Interviewer: The target is an IraD/Gp25-like domain-containing protein from Bacteroidota, possibly a single domain of it: MASFYGTGWSFPPAFDNVPGEAATVSDLVDIQESLQILLGTRPGERIMQPGYGCNLDQLLFEPLTTTLKTYMKHVIESAILYHESRIKVDTVELSESSEVEGLVLIQIAYTVRANNSRFNFVYPYYKNEKSG

The starting minibinder is: NSERERQIRILRNMLRTLNTDLRDKQAIKEARAGSEEADDAERIMREIEELIREIQREIAALQ

The predicted pose of the binder on its target:
Amino acid sequence: MASFYGTGWSFPPAFDNVPGEAATVSDLVDIQESLQILLGTRPGERIMQPGYGCNLDQLLFEPLTTTLKTYMKHVIESAILYHESRIKVDTVELSESSEVEGLVLIQIAYTVRANNSRFNFVYPYYKNEKSG
Amino acid sequence: NSERERQIRILRNMLRTLNTDLRDKQAIKEARAGSEEADDAERIMREIEELIREIQREIAALQ
């Protein structure tokens, strides 16, 4: 089932099915959860950490031009440098989904600094669904 | 008229954010000299400077 939901890709960590999923979290799972939270949090939303987050609001109202893509790559890269120091960002790519209107896919290729392992992370961002 | 003014305002807001981040990256570079973090900050600063120039060209084209 798609609670399962992330199973459009064949390797969600099967850790949903592993006893004590939080207790069995690997460094990769921690980093991916950290990225999910970072990209999903606007600066100022955390009262105790008002600098934490990533401001993706420009994606809501603007066409995804080359300039906006480059600007947003910078915003994301900068947020990660400040708030997820375990990784080095290799690339950030933004693309619009042809199948889901208003969906921007943020694809981050990164290297874990401690062991030089390379990974990819995809963050779906839904823009403009309420803009008139 | 007002659409062009809106576009210029958006681009200028981007410039303000980028200039603030340049200052923050300079501070990291100075505070963490010799580290990977300082090297990353230096690389990002060069990317910011090029993007600032691109945005300034785009603003000039709209005026």

Designer: All structures and outcomes here are computed, and none rests on a binding measurement.

Interviewer: What happens when the binder's threonine 17 goes to aspartate?

Designer: Predicted binding is about the same. Thr17 packs against the target's Tyr71, while Asp17 hydrogen-bonds to it, apparently an even trade. The starting design remains the parent sequence, against which variants are compared.

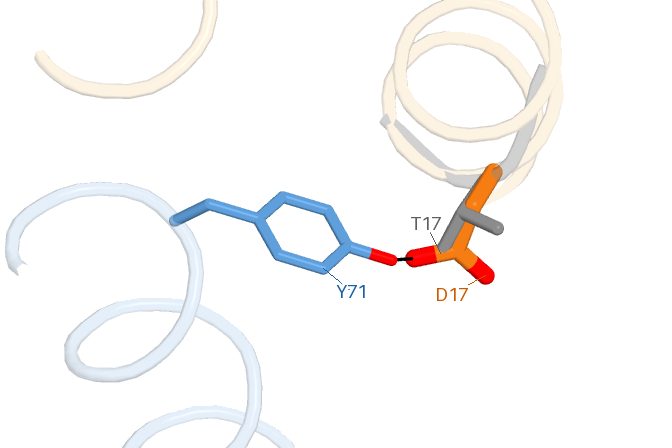
Threonine 17 to aspartate beside target Tyr71, with the old side chain in gray, the new in orange and target residues in blue. These views use one predicted model apiece and draw its polar contacts as dashes; the text goes by what most predictions agree on, which may be fewer bonds.

Interviewer: And leucine 18 to alanine, with glutamates 36 and 47 to glutamine?

Designer: That is a far poorer predicted binder, with no reliable placement on the target. In the parent, Leu18 lies against target Tyr71 and His74, and Glu36 forms a salt bridge with target Arg113. Losing these may outweigh any relief of the repulsion between Glu47 and the target's Glu77.

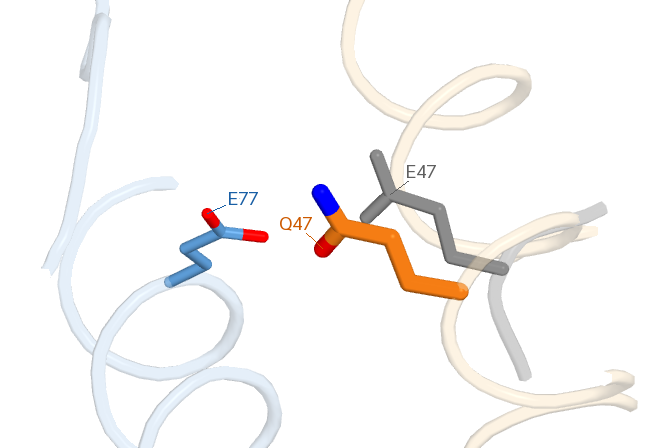
Glutamate 47 to glutamine, with target Glu77.

Interviewer: What about aspartate 21 to threonine alone?

Designer: It is expected to hurt badly, and the binding arrangement becomes uncertain. Asp21, on the first helix, hydrogen-bonds to the target's His74 and Ser78. Threonine, short and branched near the backbone, may supply neither those bonds nor enough packing to replace them.

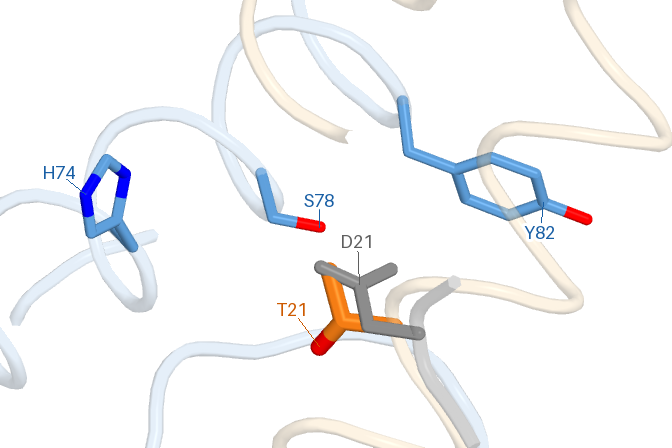
Aspartate 21 to threonine, with target His74, Ser78 and Tyr82.

Interviewer: Suppose aspartate 21 goes to asparagine, glutamate 36 to methionine and arginine 43 to lysine.

Designer: The variant underperforms severely in silico, again without a dependable fit. It removes the charge from Asp21 and Glu36's salt bridge to target Arg113, whereas Arg43 only grazes the target to begin with. The effects cannot be separated.

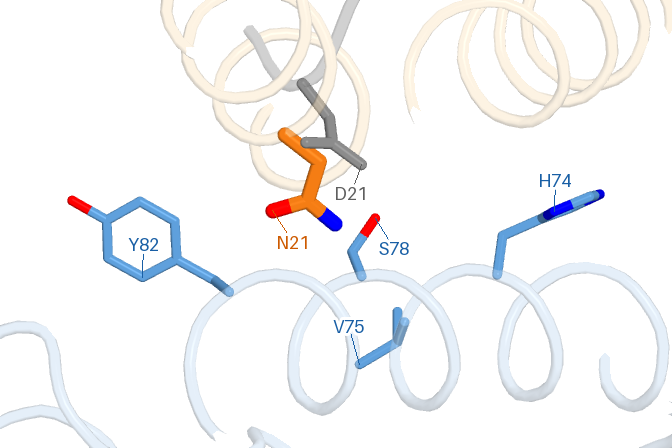
Aspartate 21 to asparagine, with target His74, Val75, Ser78 and Tyr82.

Interviewer: How does leucine 51 to isoleucine fare?

Designer: The modelled interface deteriorates. Leu51, on the second helix, rests on target Thr70 and Tyr71. Isoleucine keeps Thr70 but exchanges Tyr71 for His74, suggesting that its earlier branch point makes the tyrosine ring harder to reach.

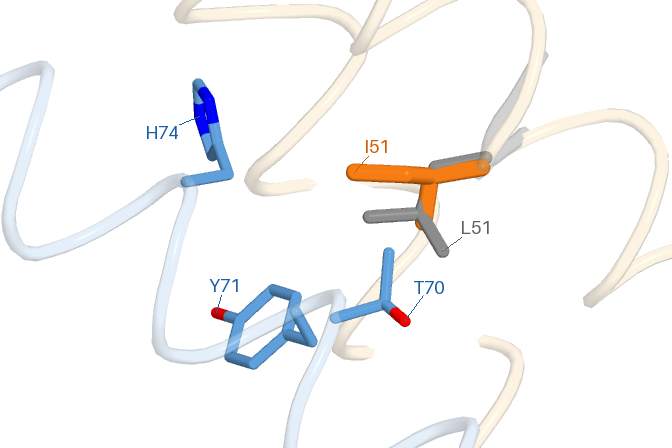
Leucine 51 to isoleucine, with target Thr70, Tyr71 and His74.

Interviewer: And isoleucine 44 to leucine?

Designer: This is a better predicted binder and becomes the parent sequence. Ile44 only brushes target His74, Glu77 and Leu81, while Leu44 packs against Glu77. The binder's Asp21 and Lys25 also gain hydrogen bonds to target Tyr82, so the benefit may come partly from how the helices settle.

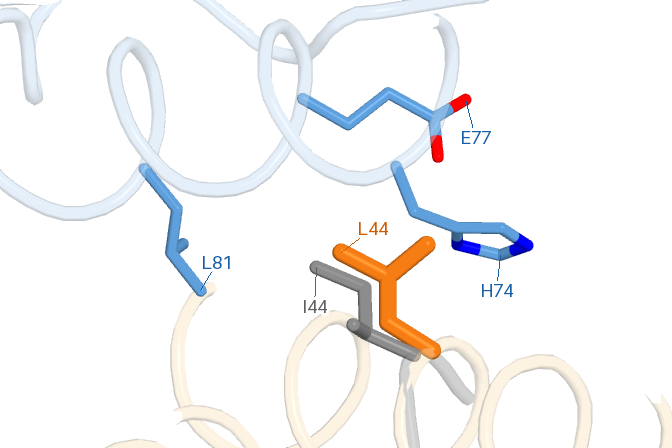
Isoleucine 44 to leucine, with target His74, Glu77 and Leu81.

Interviewer: What of methionine 14 to serine, isoleucine 28 to leucine and glutamate 58 to lysine?

Designer: The variant is much less likely to bind, by the model. Ser14 still touches target Tyr71 and bonds to target Gln58, and Leu28 keeps target Leu81 and Tyr82. However, the binder's hydrogen bonds from position 58 to Thr67 and from Lys25 to Tyr82 disappear. Losing methionine's greasy bulk may also matter, though no single cause is isolated.

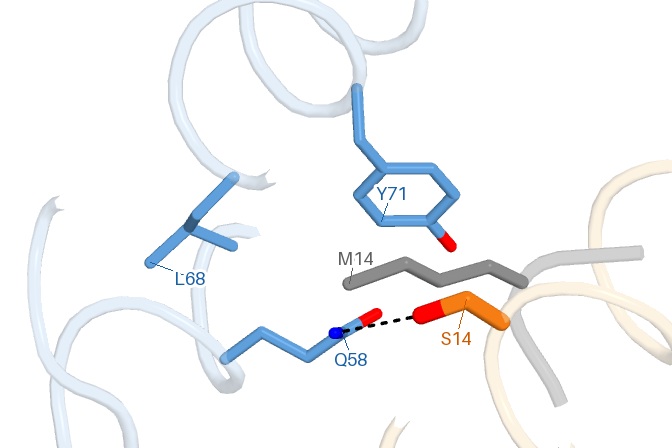
Methionine 14 to serine, with target Gln58, Leu68 and Tyr71.

Interviewer: Next, glutamate 36 to tyrosine, arginine 43 to isoleucine and glutamate 58 to threonine?

Designer: The prediction hardly moves, and the parent stays. Tyr36 packs against target Arg113 in place of the salt bridge, Ile43 remains peripheral, and Thr58 lets go of target Thr67. A new salt bridge from the binder's Asp40 to target Lys88 may compensate.

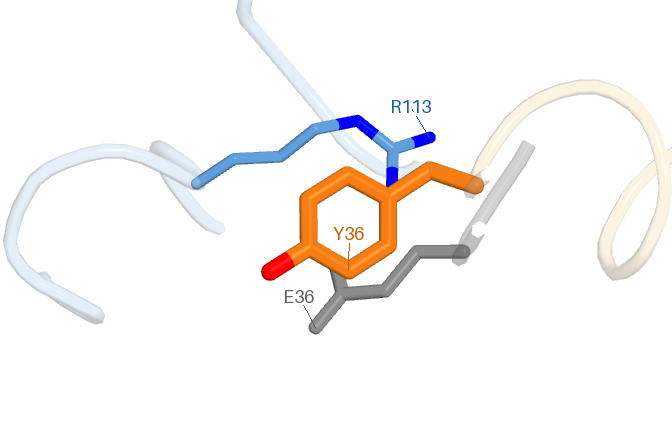
Glutamate 36 to tyrosine, with target Arg113.

Interviewer: What does leucine 51 to valine do?

Designer: The modelled interface deteriorates sharply. Valine reaches target Thr70 but not Tyr71, and the binder's Asp21 and Lys25 lose their bonds to target Tyr82. As with isoleucine, early branching seems to cost the Tyr71 contact, and valine is smaller too.

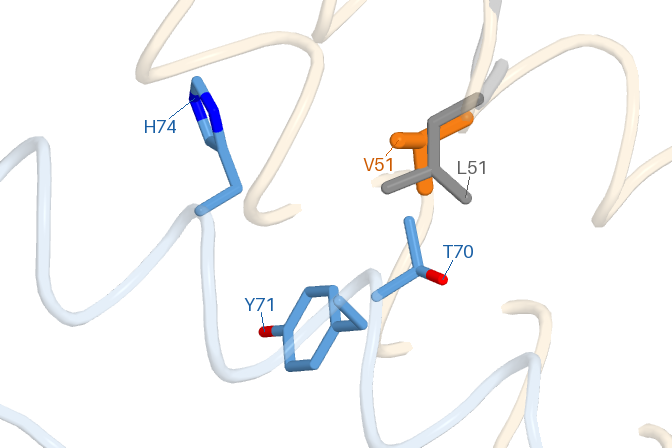
Leucine 51 to valine, with target Thr70, Tyr71 and His74.

Interviewer: Consider aspartate 21 and lysine 25 both to leucine, with leucine 44 to asparagine.

Designer: Together they outperform in silico, giving a new parent sequence. Asp21 and Lys25 give up hydrogen bonds to target Ser78 and Tyr82, and Leu21 packs on target Val75 and Ser78 instead. Leu25 and Asn44 make only glancing contact, while the binder's Met14 gains target Gln58. Nonpolar packing may suit this patch, since burying leucine avoids stripping water from a charge, but the credit belongs to the whole set.

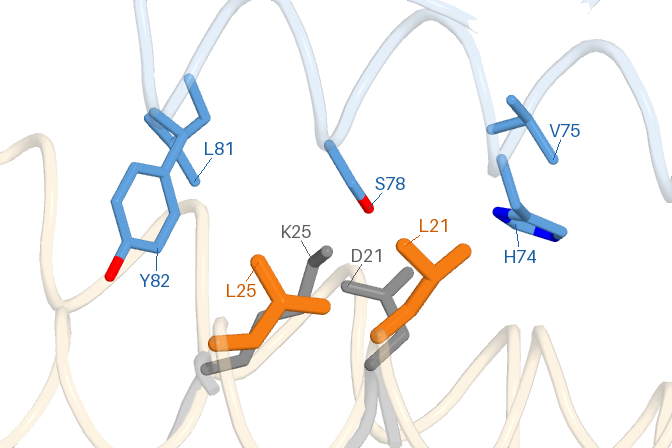
Aspartate 21 and lysine 25 to leucine, with target His74, Val75, Ser78, Leu81 and Tyr82.

Interviewer: Then aspartate 24 to glutamate, isoleucine 28 to phenylalanine and glutamate 37 to tryptophan?

Designer: The modelled interface improves, and all three substitutions carry forward. Trp37 loses glutamate's salt bridge to target Arg113, but packs on Leu81, Ser85 and Arg113 and hydrogen-bonds to the Ser85 backbone. Phe28 keeps target Leu81 and Tyr82, and Leu25 now meets Tyr82 as Glu24 draws back from it. The broad rings plausibly cover this surface better, although neither is tested alone.

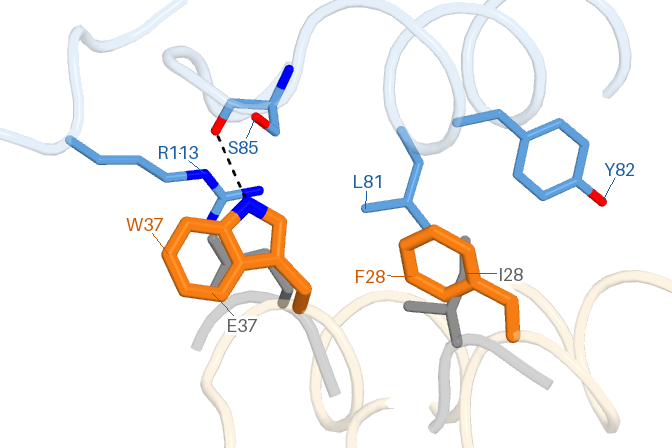
Glutamate 37 to tryptophan and isoleucine 28 to phenylalanine, with target Leu81, Tyr82, Ser85 and Arg113.

Interviewer: What about aspartate 40 to tyrosine, isoleucine 48 to leucine and leucine 51 to tryptophan?

Designer: Predicted binding is far poorer, with no trustworthy complex. The set removes Asp40's salt bridge to target Arg113 and reshapes both Ile48 and Leu51 against target His74. Tryptophan may be too bulky there, but that is a guess.

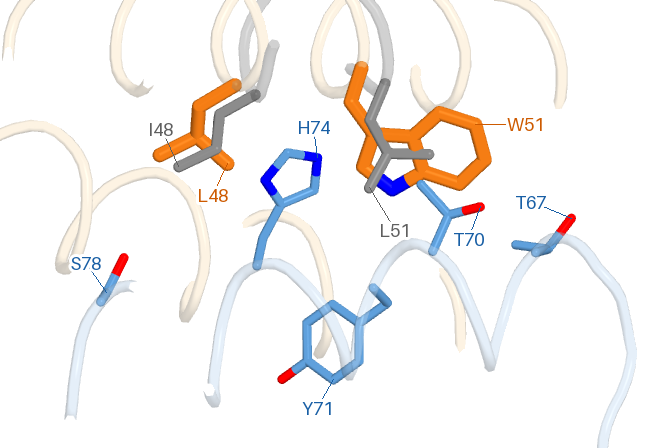
Leucine 51 to tryptophan and isoleucine 48 to leucine, with target Thr70, Tyr71 and His74.

Interviewer: And glutamate 36 to aspartate?

Designer: It is expected neither to help nor to hurt, so the parent stands. The shorter acid loses the salt bridge and scarcely reaches target Arg113, suggesting that this pairing is dispensable here.

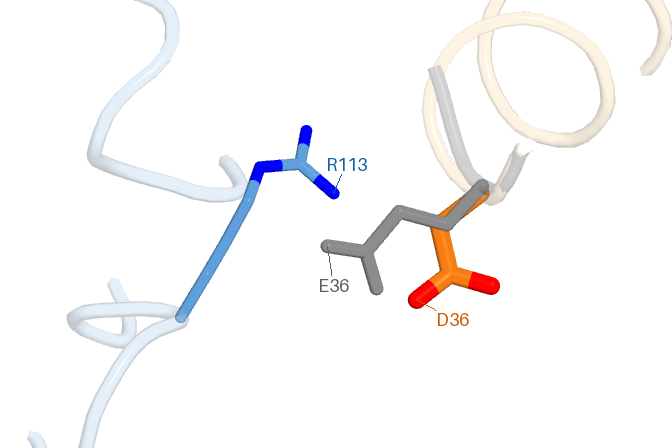
Glutamate 36 to aspartate, with target Arg113.

Interviewer: How about glutamate 36 to phenylalanine, leucine 51 to tyrosine and glutamate 58 to lysine?

Designer: This variant is less likely to bind, by the model. Tyr51 keeps leucine's contacts and adds a hydrogen bond to the target's Thr67 backbone, while Lys58 largely leaves Thr67. Phe36 lies against target Arg113 without a salt bridge, and neighbouring Trp37 loses its packing on Leu81 and Arg113, which may be the greater cost.

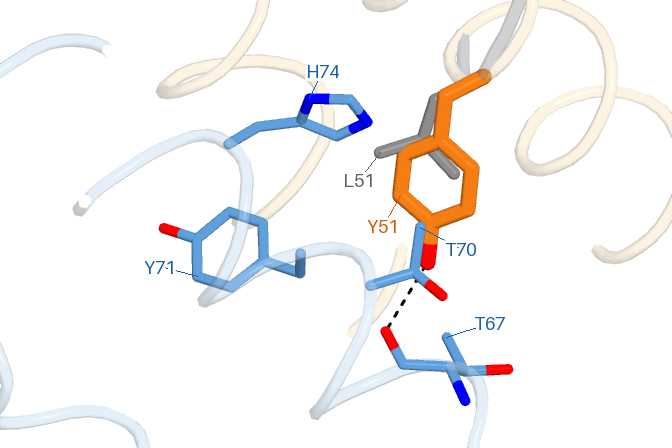
Leucine 51 to tyrosine, with target Thr67, Thr70, Tyr71 and His74.

Interviewer: And isoleucine 10 to leucine, glutamate 36 to tryptophan and leucine 51 to glutamine?

Designer: It draws level in silico and is not kept. Leu10 retains target Glu62, and Trp36 packs on target Arg113 without the charge pairing. Gln51 preserves the packing on target Thr70, Tyr71 and His74 and adds hydrogen bonds, so reach and shape may matter more there than being nonpolar.

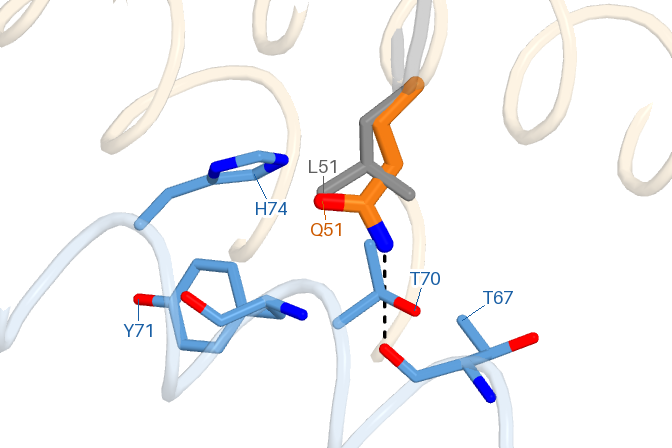
Leucine 51 to glutamine, with target Thr67, Thr70, Tyr71 and His74.

Interviewer: What follows from leucine 18 to tyrosine, leucine 21 to asparagine and glutamate 47 to valine?

Designer: A large deterioration of the modelled interface. Tyr18 still meets target Tyr71, Asn21 swaps packing on target Val75 for bonds to Ser78 and Tyr82, and Val47 loses a salt bridge to target Lys73. The binder's Arg6, Leu51 and Ile55 also lose contacts, hinting at a wider disturbance.

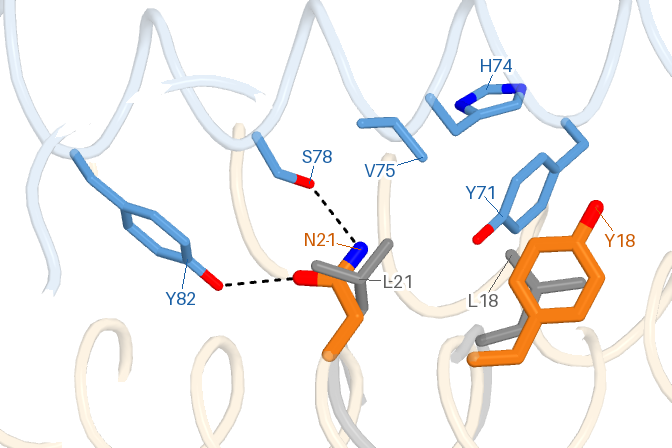
Leucine 21 to asparagine and leucine 18 to tyrosine, with target Tyr71, Val75, Ser78 and Tyr82.

Interviewer: Take leucine 18 to lysine, leucine 25 to tryptophan and asparagine 44 to glutamine.

Designer: These are expected to hurt greatly, and the model cannot place the binder with confidence. A charge where Leu18 meets target Tyr71, or extra bulk where Leu25 meets target Tyr82, could be responsible. Asn44 has little contact to lose.

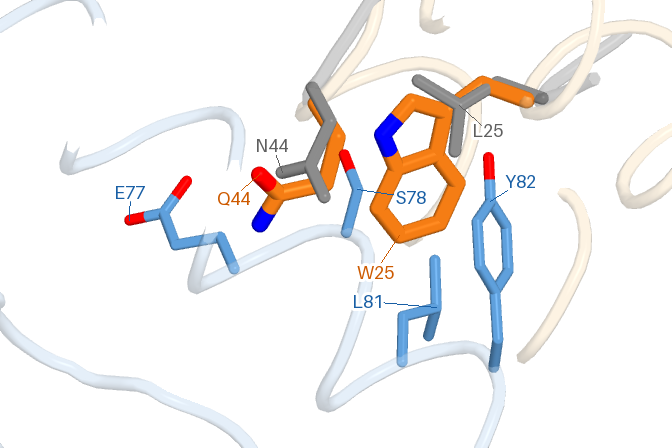
Leucine 25 to tryptophan and asparagine 44 to glutamine, with target Glu77, Ser78, Leu81 and Tyr82.

Interviewer: What about isoleucine 10 to arginine, leucine 18 to tyrosine and aspartate 40 to asparagine?

Designer: It underperforms by a wide margin in silico, with no convincing fit. The set alters the packing on target Glu62 and Tyr71 and neutralises Asp40, a partner of target Arg113. Each variant replacing Leu18 does badly, though always alongside other substitutions.

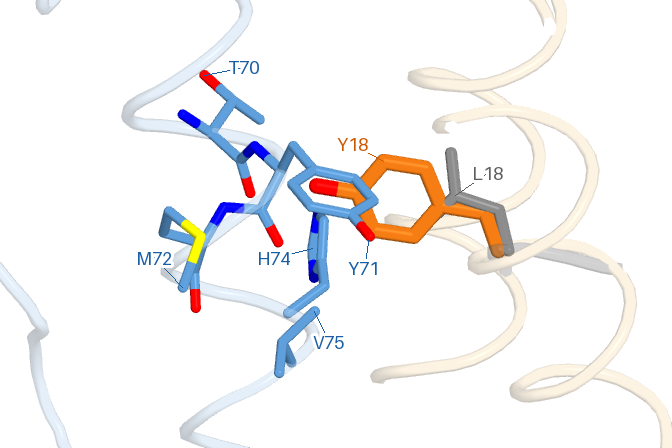
Leucine 18 to tyrosine, with target Thr70, Tyr71, His74 and Val75.

Interviewer: And glutamate 58 to arginine?

Designer: Predicted binding is essentially unchanged, and the parent stays. Arginine also hydrogen-bonds to target Thr67, although the binder's Ile55 loses its packing there. The sign of the charge seems unimportant beside this neutral hydroxyl.

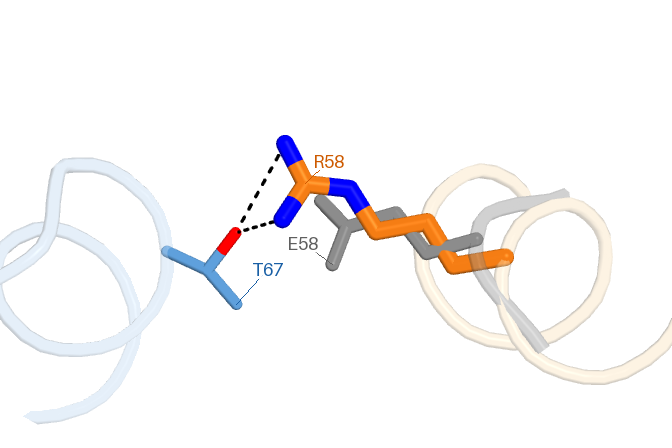
Glutamate 58 to arginine, with target Thr67.

Interviewer: Which design comes out best overall?

Designer: The one carrying Leu21, Glu24, Leu25, Phe28, Trp37 and Asn44. It is a far better predicted binder than the start, with a confidently modelled interface.

Its sequence is: NSERERQIRILRNMLRTLNTLLRELQAFKEARAGSEWADDAERNMREIEELIREIQREIAALQ

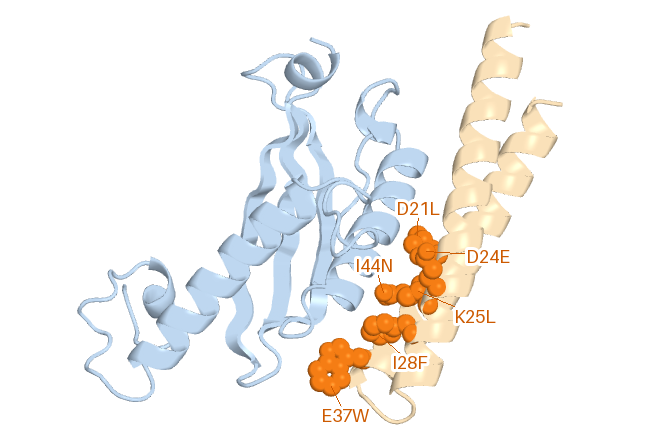
The final complex, with the target in pale blue, the binder in pale orange and side chains that differ from the start as orange spheres.

Interviewer: What does this target want from a binder?

Designer: The predictions favor mostly nonpolar coverage of the target helix running from Thr67 to Tyr82. The binder's Met14, Leu18 and Leu51 gather around its Tyr71, Ile48 meets His74, and Leu21 covers Val75. Leu25 and Phe28 lie on Tyr82, while Trp37 spans Leu81, Ser85 and Arg113. Several of these preferences rest on combined substitutions.

Around that core, the favored design pairs the binder's Arg6 with target Glu62, Asp40 with Arg113 and Glu47 with Lys73. Binder positions 17, 36 and 58 tolerate some variation. The clearest things to avoid are valine or isoleucine at 51 and threonine at 21. More tentatively, the predictions argue against large rings at 51, asparagine at 21, and replacing Leu18 or Asp40.